# Side-chain replacements in a minibinder against a Mesorhizobium AsnC/Lrp protein

The target is the transcription regulator AsnC/Lrp ligand binding domain-containing protein from Mesorhizobium.

Target sequence: MIQAGKTGLDDFMSISDERPIGCPQTVIVEVTAKSGKLDLLDGMKRRFLNCPQVQQCYHVTGEADFILLINTRDMGEYTSLTRQLFFKEGNVKSFRTCVIMEEVKSVGPIPL

Starting binder: GSYSSGKFLLSIRIDGEGYEKDNALLFAAYTEIGKNPKKIRKFNEKIENKDLSYEEKRKIYKEVFGVSDEELEALEKRYEEEVEKYENQ

This is the structural model for those sequences.
């Protein structure tokens, strides 16, 4: 097909991809803070709140301090975002990226 | 609350000292998610919930995906290119 052969490379990339260009992806991120000082944690909360790709943010008990739900266009956007979100003045010791394979159950009615 | 159910396909811990190298490896693994689901599952099983260095994770990646050092270096270079694309916006 003439349309399919326009650059060859574009055709090859299209054939090898399972999803459209720029397929969205959602990840769960466990963030561990360097310091538990309240002003530093509040700064982290503000940073996450002001980031549009961070769809949900929970300050949690346990080994991690925050759980984030992050949605980006692709993995390139995600990895660039982590440099700005966690590394630059972020009070972040480490983070763990967990790619969501399947949403088995989402938010439903509150059970009572 | 279903985190304990283990529904994650790929889970890589990244710290401040290994940030760039770990992130490049995560990017390389992500390019395989839709193409090699069995290999991605095997890779994640070998690294999940373990405190592994970048070099240990890199070795596991090469073993599981059957790639050379040169092939993995090319994937890590693509990570650098993708990051620059978004950071120049």
């Amino acid at each position: 097909m003439i349309q399919a052969g326009k650059t060859g490379l574009d055709d090859f990339m299209s054939i090898s991809d399972e999803r459209p260009i720029g397929c969205p992806q959602t990840v769960i991120v466990e963030v561990t803070a360097k310091s538990g000082k309240l002003d530093l944690l509040d700064g982290m909360k503000r940073r996450f709140l002001n980031c549009p790709q961070v769809q949900q943010c929970y300050h949690v008990t346990g080994e991690a301090d925050f759980i984030l739900l992050i949605n980006t266009r692709d993995m390139g956007e995600y990895t660039s975002l982590t440099r700005q979100l966690f590394f630059k003045e972020g009070n972040v010791k480490s983070f763990r990226t967990c790619v969501i394979m399947e949403e088995v159950k989402s938010v439903g009615p509150i059970p009572l | 609350g279903s985190y304990s159910s283990g529904k994650f396909l790929l889970s890589i811990r990244i710290d401040g000292e290994g940030y760039e190298k770990d992130n490049a490896l995560l990017f390389a693994a992500y390019t395989e998610i839709g193409k090699n689901p069995k290999k991605i599952r095997k890779f994640n099983e070998k690294i999940e919930n373990k405190d592994l260095s970048y070099e240990e994770k890199r070795k596991i990646y090469k073993e599981v995906f059957g790639v050379s050092d040169e092939e993995l270096e090319a994937l890590e270079k693509r990570y650098e290119e993708e990051v620059e694309k978004y950071e120049n916006q």

All structures here were modeled rather than measured, so every effect on binding is a prediction.

## Design 1: K7H, F8M and F27V

Introduced into the starting binder, K7H, F8M and F27V gave a predicted affinity that was severely compromised. The binder's Phe8 had rested against target Ile28 and Cys98, while Lys7 only grazed target Met101 and Glu102, and Phe27 grazed Met75 and Gly76. Losing the Phe8 ring was a plausible cause, but the variant could not be placed reliably on the target, and the three effects could not be separated. The starting binder remained the working design.

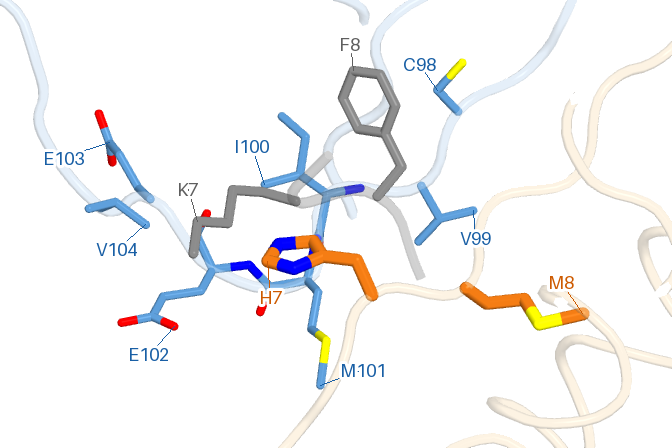
K7H and F8M laid onto the earlier pose near target Cys98 to Val104, with old side chains gray, new ones orange and target residues blue. In every panel, a dashed line is a polar contact in that particular model; the description keeps to bonds found in a majority of the models.

## Design 2: I14W

With I14W, the complex was predicted to form less readily. Ile14, on the binder's strand, had touched target Phe95 and shared a backbone hydrogen bond with it. Tryptophan kept both and also reached target Phe87 and Val92. However, the binder shifted, and its Leu10 lost a backbone hydrogen bond to target Val99. The bulky ring may have gained local contact at the expense of strand pairing farther along. It was not kept.

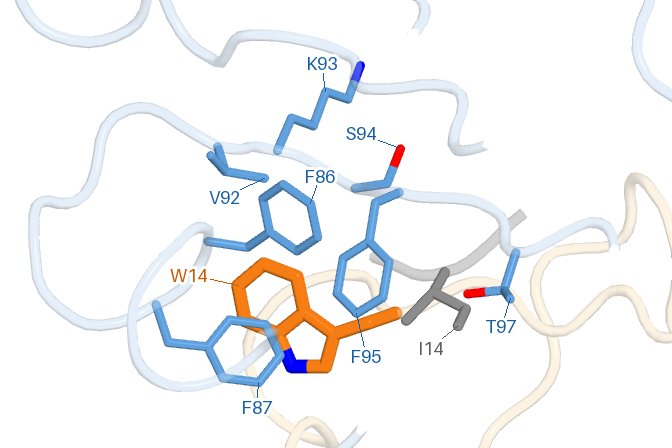
I14W beside target Phe87, Val92 and Phe95.

## Design 3: E87D

E87D was a setback for predicted binding. Glu87, in the binder's fourth helix, had lain against target Arg83 and formed a salt bridge with it. Aspartate, one methylene shorter, kept the bridge but not the packing. The strand pairing also slipped: target Thr97 now bonded to the backbone of binder Leu10 instead of Ile12. Reach therefore seemed to matter as well as charge, and Glu87 stayed.

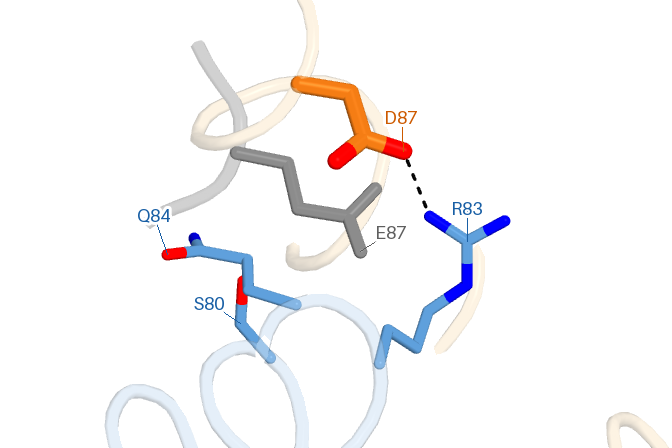
E87D with target Ser80, Arg83 and Gln84.

## Design 4: R13Y

Compared with the working design, R13Y came out worse in predicted binding. Arg13, on the binder's strand, had sat near target Arg96, an apparently unfavorable pairing of positive charges. Tyrosine removed that pairing but found no lasting contact of its own. The binder moved and lost the backbone bonds from its Leu10 and Ile12 to target Val99 and Thr97, which probably outweighed any electrostatic relief. Arg13 was retained.

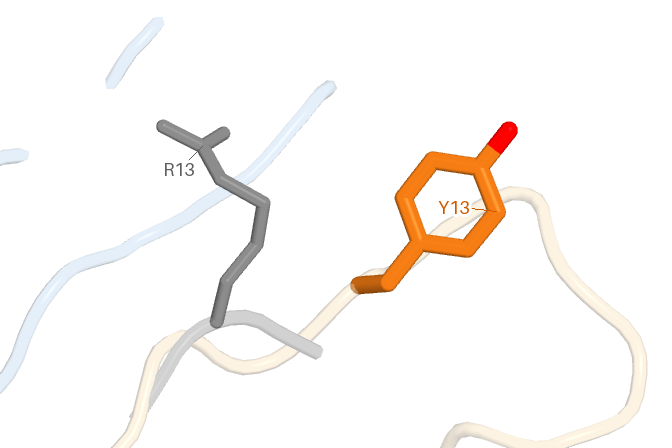
R13Y, with the old binder laid onto the new pose and no target residue close enough to be drawn.

## Design 5: N23M

With N23M, the binder was predicted to hold the target much more firmly. Asn23, in the binder's first helix, had touched target Thr79 and hydrogen-bonded to Thr82. Methionine gave up that bond, stayed against Thr79 and extended to Phe95. A flexible nonpolar chain probably suited this aromatic neighborhood better than a short amide. As the pose adjusted, binder Ser11 and Lys50 gained backbone-mediated hydrogen bonds to target Arg96. This became the working design.

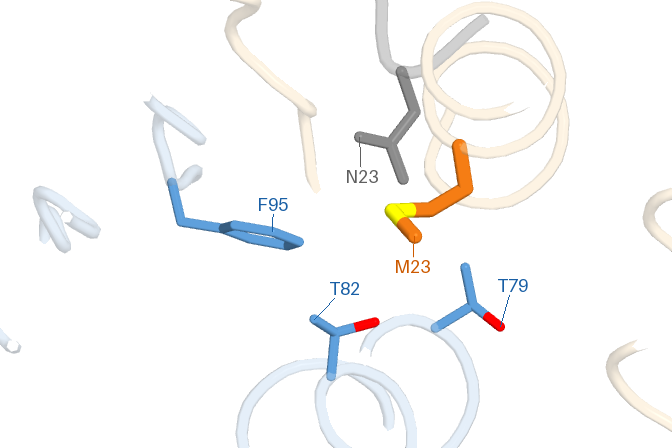
N23M among target Thr79, Thr82 and Phe95.

## Design 6: D15E, Y19L and E87N

The variant carrying D15E, Y19L and E87N was expected to bind the target far worse. Tyr19, in the binder's first helix, had hydrogen-bonded to target Thr82 and the backbone of Arg83 while nestling against both residues, Phe87 and Phe95. Leucine, smaller and without a hydroxyl, kept only Phe87. The binder's uncharged Asn87 lost the salt bridge to target Arg83, while its Glu15 made closer contact with target Ser94. Either loss could have contributed, and all three replacements were dropped.

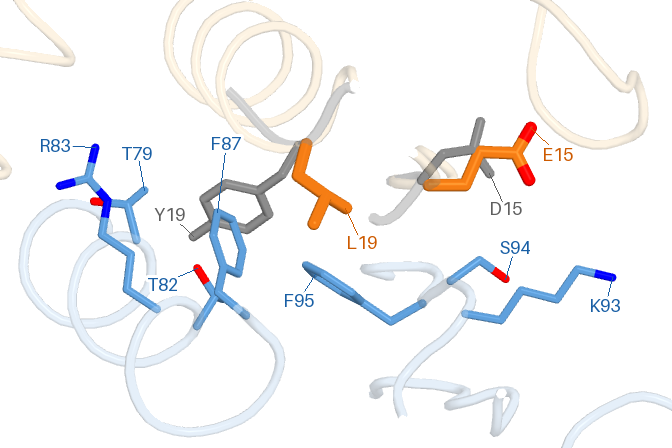
Y19L and D15E near target Thr82, Arg83, Phe87, Ser94 and Phe95.

## Design 7: I12F

Introduced into the N23M binder, I12F gave an improved predicted affinity. Both residues at this strand position met the target through a backbone hydrogen bond to Thr97, and a contact between binder Tyr3 and target Ile67 actually disappeared. The contacts thus did not explain the gain, although the ring may have supported the strand from within the binder. I12F joined the working design.

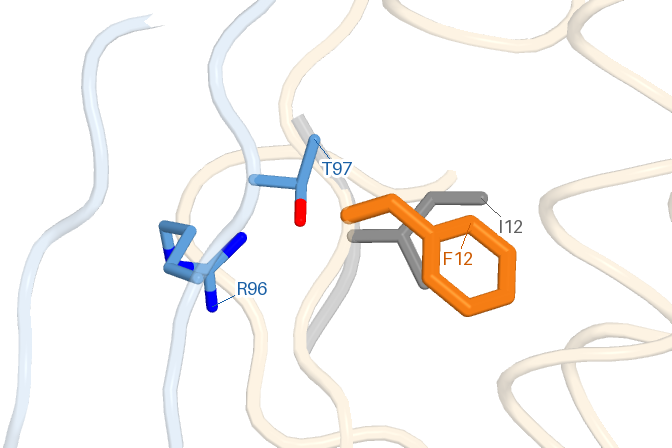
I12F near target Arg96 and Thr97, with the old binder laid onto the new pose.

## Design 8: S11V

When the binder underwent S11V, its complex was predicted to form far less readily. Ser11, on the binder's strand, had hydrogen-bonded to target Arg96 through both side chain and backbone. Valine leaned against Arg96 and Cys98 but lost that bonding. The binder shifted, its Phe8 leaving target Val99 and Ile100, and its Gly16 losing a backbone bond to target Lys93. The small hydroxyl seemed to help align the strand in a way that nonpolar contact could not, so Ser11 stayed.

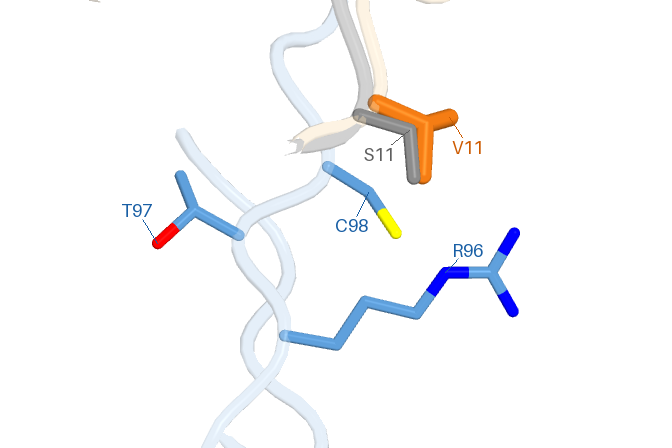
S11V against target Arg96, Thr97 and Cys98.

## Design 9: L10Y, T31S and R78W

Together, L10Y, T31S and R78W were a major setback for predicted binding. Binder Leu10 had both touched target Val99 and paired with its backbone, whereas Tyr10 paired with Thr97. Neither Thr31 nor Arg78 of the binder had engaged the target consistently. Now Trp78 lay against the target's Phe12 and Met13, and Ser31 brushed that same phenylalanine. Meanwhile, binder Phe8 left target Ile28, Cys98 and Ile100. The new contacts apparently did not compensate for a displaced strand, though no single replacement could be blamed. None was kept.

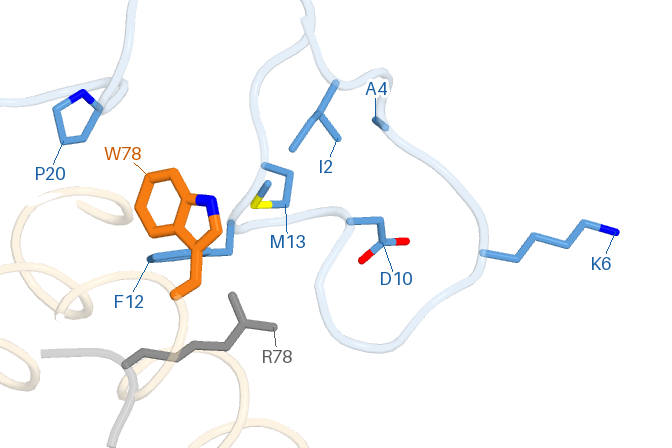
R78W near the target's N-terminal residues, including Phe12 and Met13.

## Design 10: I14V, G16M and Y79H

Against the working design, the combination of I14V, G16M and Y79H came out better in predicted binding. Gly16, in the loop after the binder's strand, had offered only a backbone bond to target Lys93. Methionine kept this and added side-chain contact with Phe86, Phe87, Val92, Lys93 and Phe95, a largely hydrophobic patch.

Binder Val14 preserved isoleucine's interactions with target Phe95. In the binder's fourth helix, His79 stayed against target Thr79 and hydrogen-bonded to it, where tyrosine had bonded to Arg83. Met16 looked the likeliest contributor but was never tested alone. All three entered the working design.

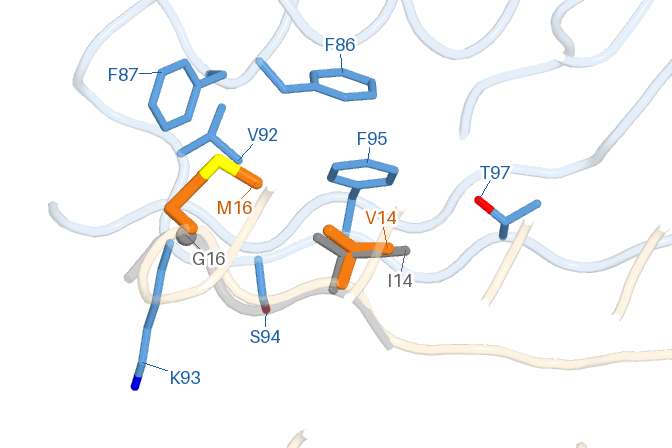
G16M and I14V beside target Phe86, Phe87, Val92, Lys93 and Phe95.

## Design 11: F27M, Y30F and E48K

With F27M, Y30F and E48K, the modeled binder held the target less firmly. In the binder's first helix, Met27 kept phenylalanine's contact with target Met75 and added Thr79. Phe30 remained against target Met75 and Val99 and touched Pro24, but lost Gln25, to which the tyrosine had hydrogen-bonded. The binder's Glu48 had only skimmed target Arg96, and Lys48 had no regular partner. The missing hydroxyl was one possible cause, as was the loss of binder His79's bond to target Thr79. The set was discarded.

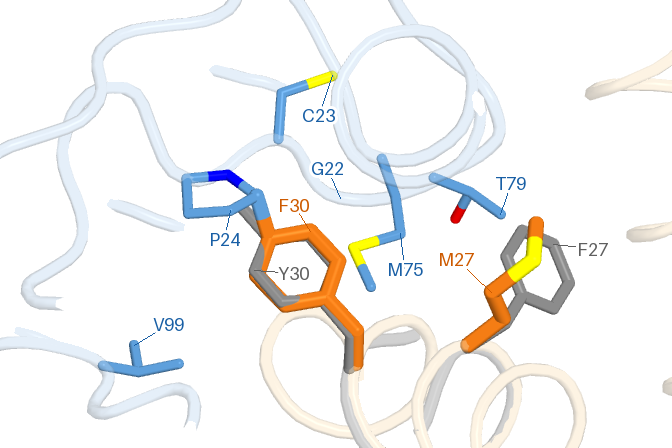
Y30F and F27M near target Pro24, Met75, Thr79 and Val99, with the old binder laid onto the new pose.

## Design 12: L9E

The L9E variant was predicted to bind the target about as well as the working design. Leu9, at the start of the binder's strand, had touched target Val99, Ile100 and Met101. Glutamate kept only the Met101 contact and the backbone bond to Val99. That a charge was tolerated suggested that backbone pairing mattered more here than hydrophobic coverage. Leu9 was left in place.

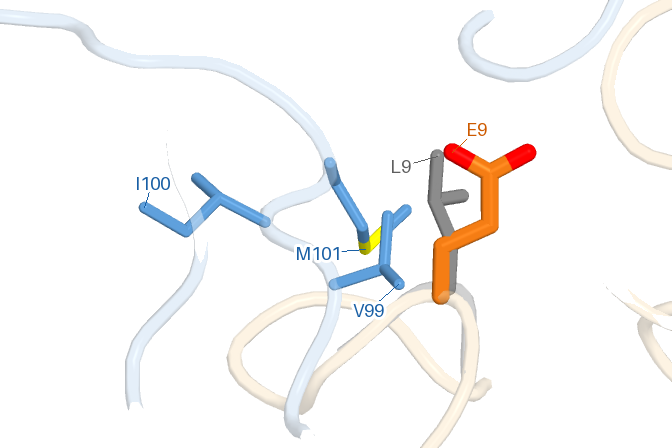
L9E alongside target Val99, Ile100 and Met101, with the old binder laid onto the new pose.

## Design 13: F12Y

Introduced into the binder, F12Y left the predicted affinity essentially conserved. Tyrosine maintained the backbone bond to target Thr97, and its hydroxyl added no target contact. The shared aromatic ring may have been what counted. The working design kept Phe12.

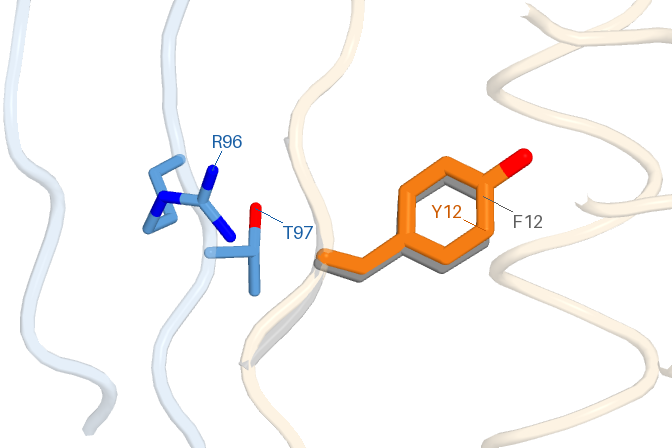
F12Y near target Arg96 and Thr97, with the old binder laid onto the new pose.

## Design 14: L9F, L26D and E82Q

After L9F, L26D and E82Q, the complex was expected to form much less readily. Binder Phe9 touched target Cys98 but lost leucine's contacts, including the backbone bond to Val99. Leu26, in the binder's first helix, had rested on target Met75 and Thr97, which aspartate scarcely reached. Binder Gln82 gained contact with target Asp74 and a hydrogen bond to the Gly76 backbone. Disrupted strand pairing and a carboxylate facing a nonpolar surface were both plausible costs, but neither was isolated. The working design was unchanged.

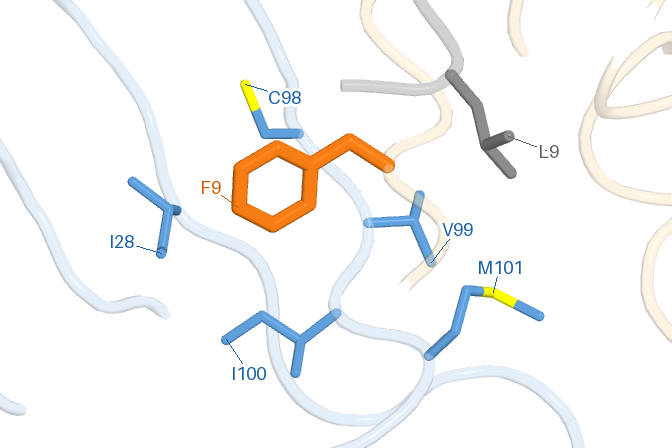
L9F near target Ile28 and Cys98 to Met101.

## Design 15: F27Y

F27Y was a neutral change for predicted binding. Both rings lay against target Met75 from the binder's first helix, and the added hydroxyl found no partner on the target. There seemed to be room for it but no benefit, so Phe27 stayed.

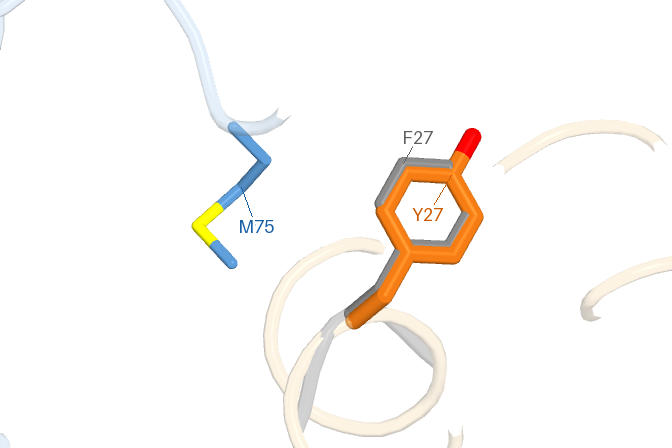
F27Y beside target Met75.

## Design 16: F12R

Relative to the working design, F12R was far worse in predicted binding. Arginine preserved the backbone bond to target Thr97, yet binder Phe8 came away from target Ile28, Val99 and Ile100. Since isoleucine, phenylalanine and tyrosine had all fared better here, a charged chain may have unsettled hydrophobic packing that supported the binder's strand. It was not adopted.

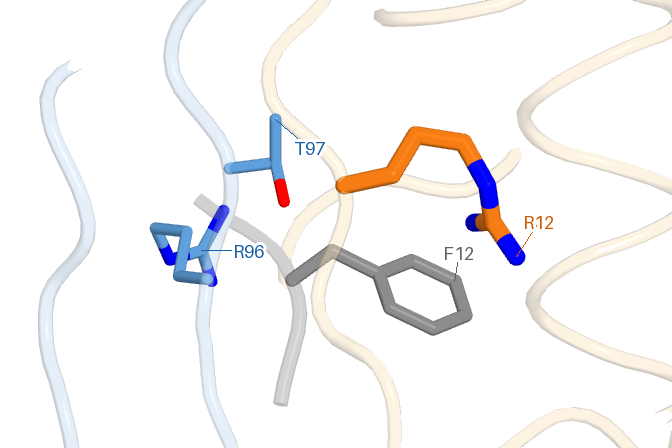
F12R near target Arg96 and Thr97.

## What this target wants from a binder

The best binder overall was design 10, carrying I12F, I14V, G16M, N23M and Y79H. It was predicted to bind far better than the starting binder, with a confidently modeled interface.

Final sequence: GSYSSGKFLLSFRVDMEGYEKDMALLFAAYTEIGKNPKKIRKFNEKIENKDLSYEEKRKIYKEVFGVSDEELEALEKRHEEEVEKYENQ

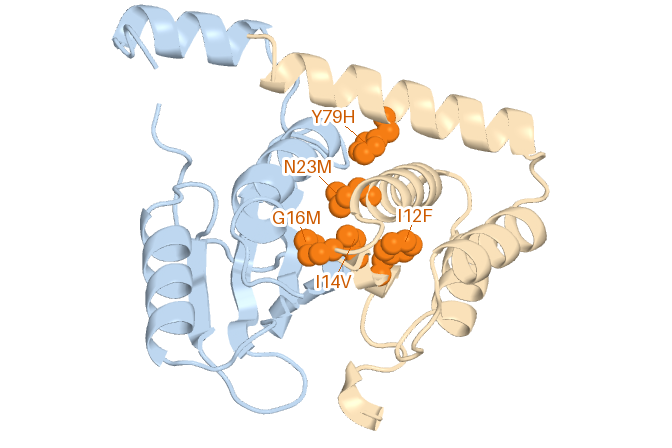
The final complex, with the target pale blue, the binder pale orange and side chains that differ from the start as orange spheres.

The predictions favored a binder strand paired in register with the target's: binder positions 9 and 10 with Val99, 12 with Thr97, 14 with Phe95 and 16 with Lys93. Along it, they preferred a small hydrogen-bonding serine at 11, an aromatic ring at 12 and a modest branched side chain at 14. Position 9 tolerated glutamate.

Nonpolar side chains covered the adjoining surface. The best-supported choice was methionine at binder position 23, reaching target Phe95. With less direct evidence, the models favored the binder's Met16 by target Phe86 and Phe87, its Phe8 by Ile28 and Cys98, and its Leu26 and an aromatic residue at 27 by Met75. Polar links came from binder Tyr19 to target Thr82, Tyr30 to Gln25, His79 to Thr79, and Glu20 and Glu87 to Arg83.

The predictions argued against valine at binder position 11, arginine at 12, tyrosine at 13, tryptophan at 14 and aspartate at 87. Extra side-chain contact generally did not pay off when it came with a loss of strand pairing.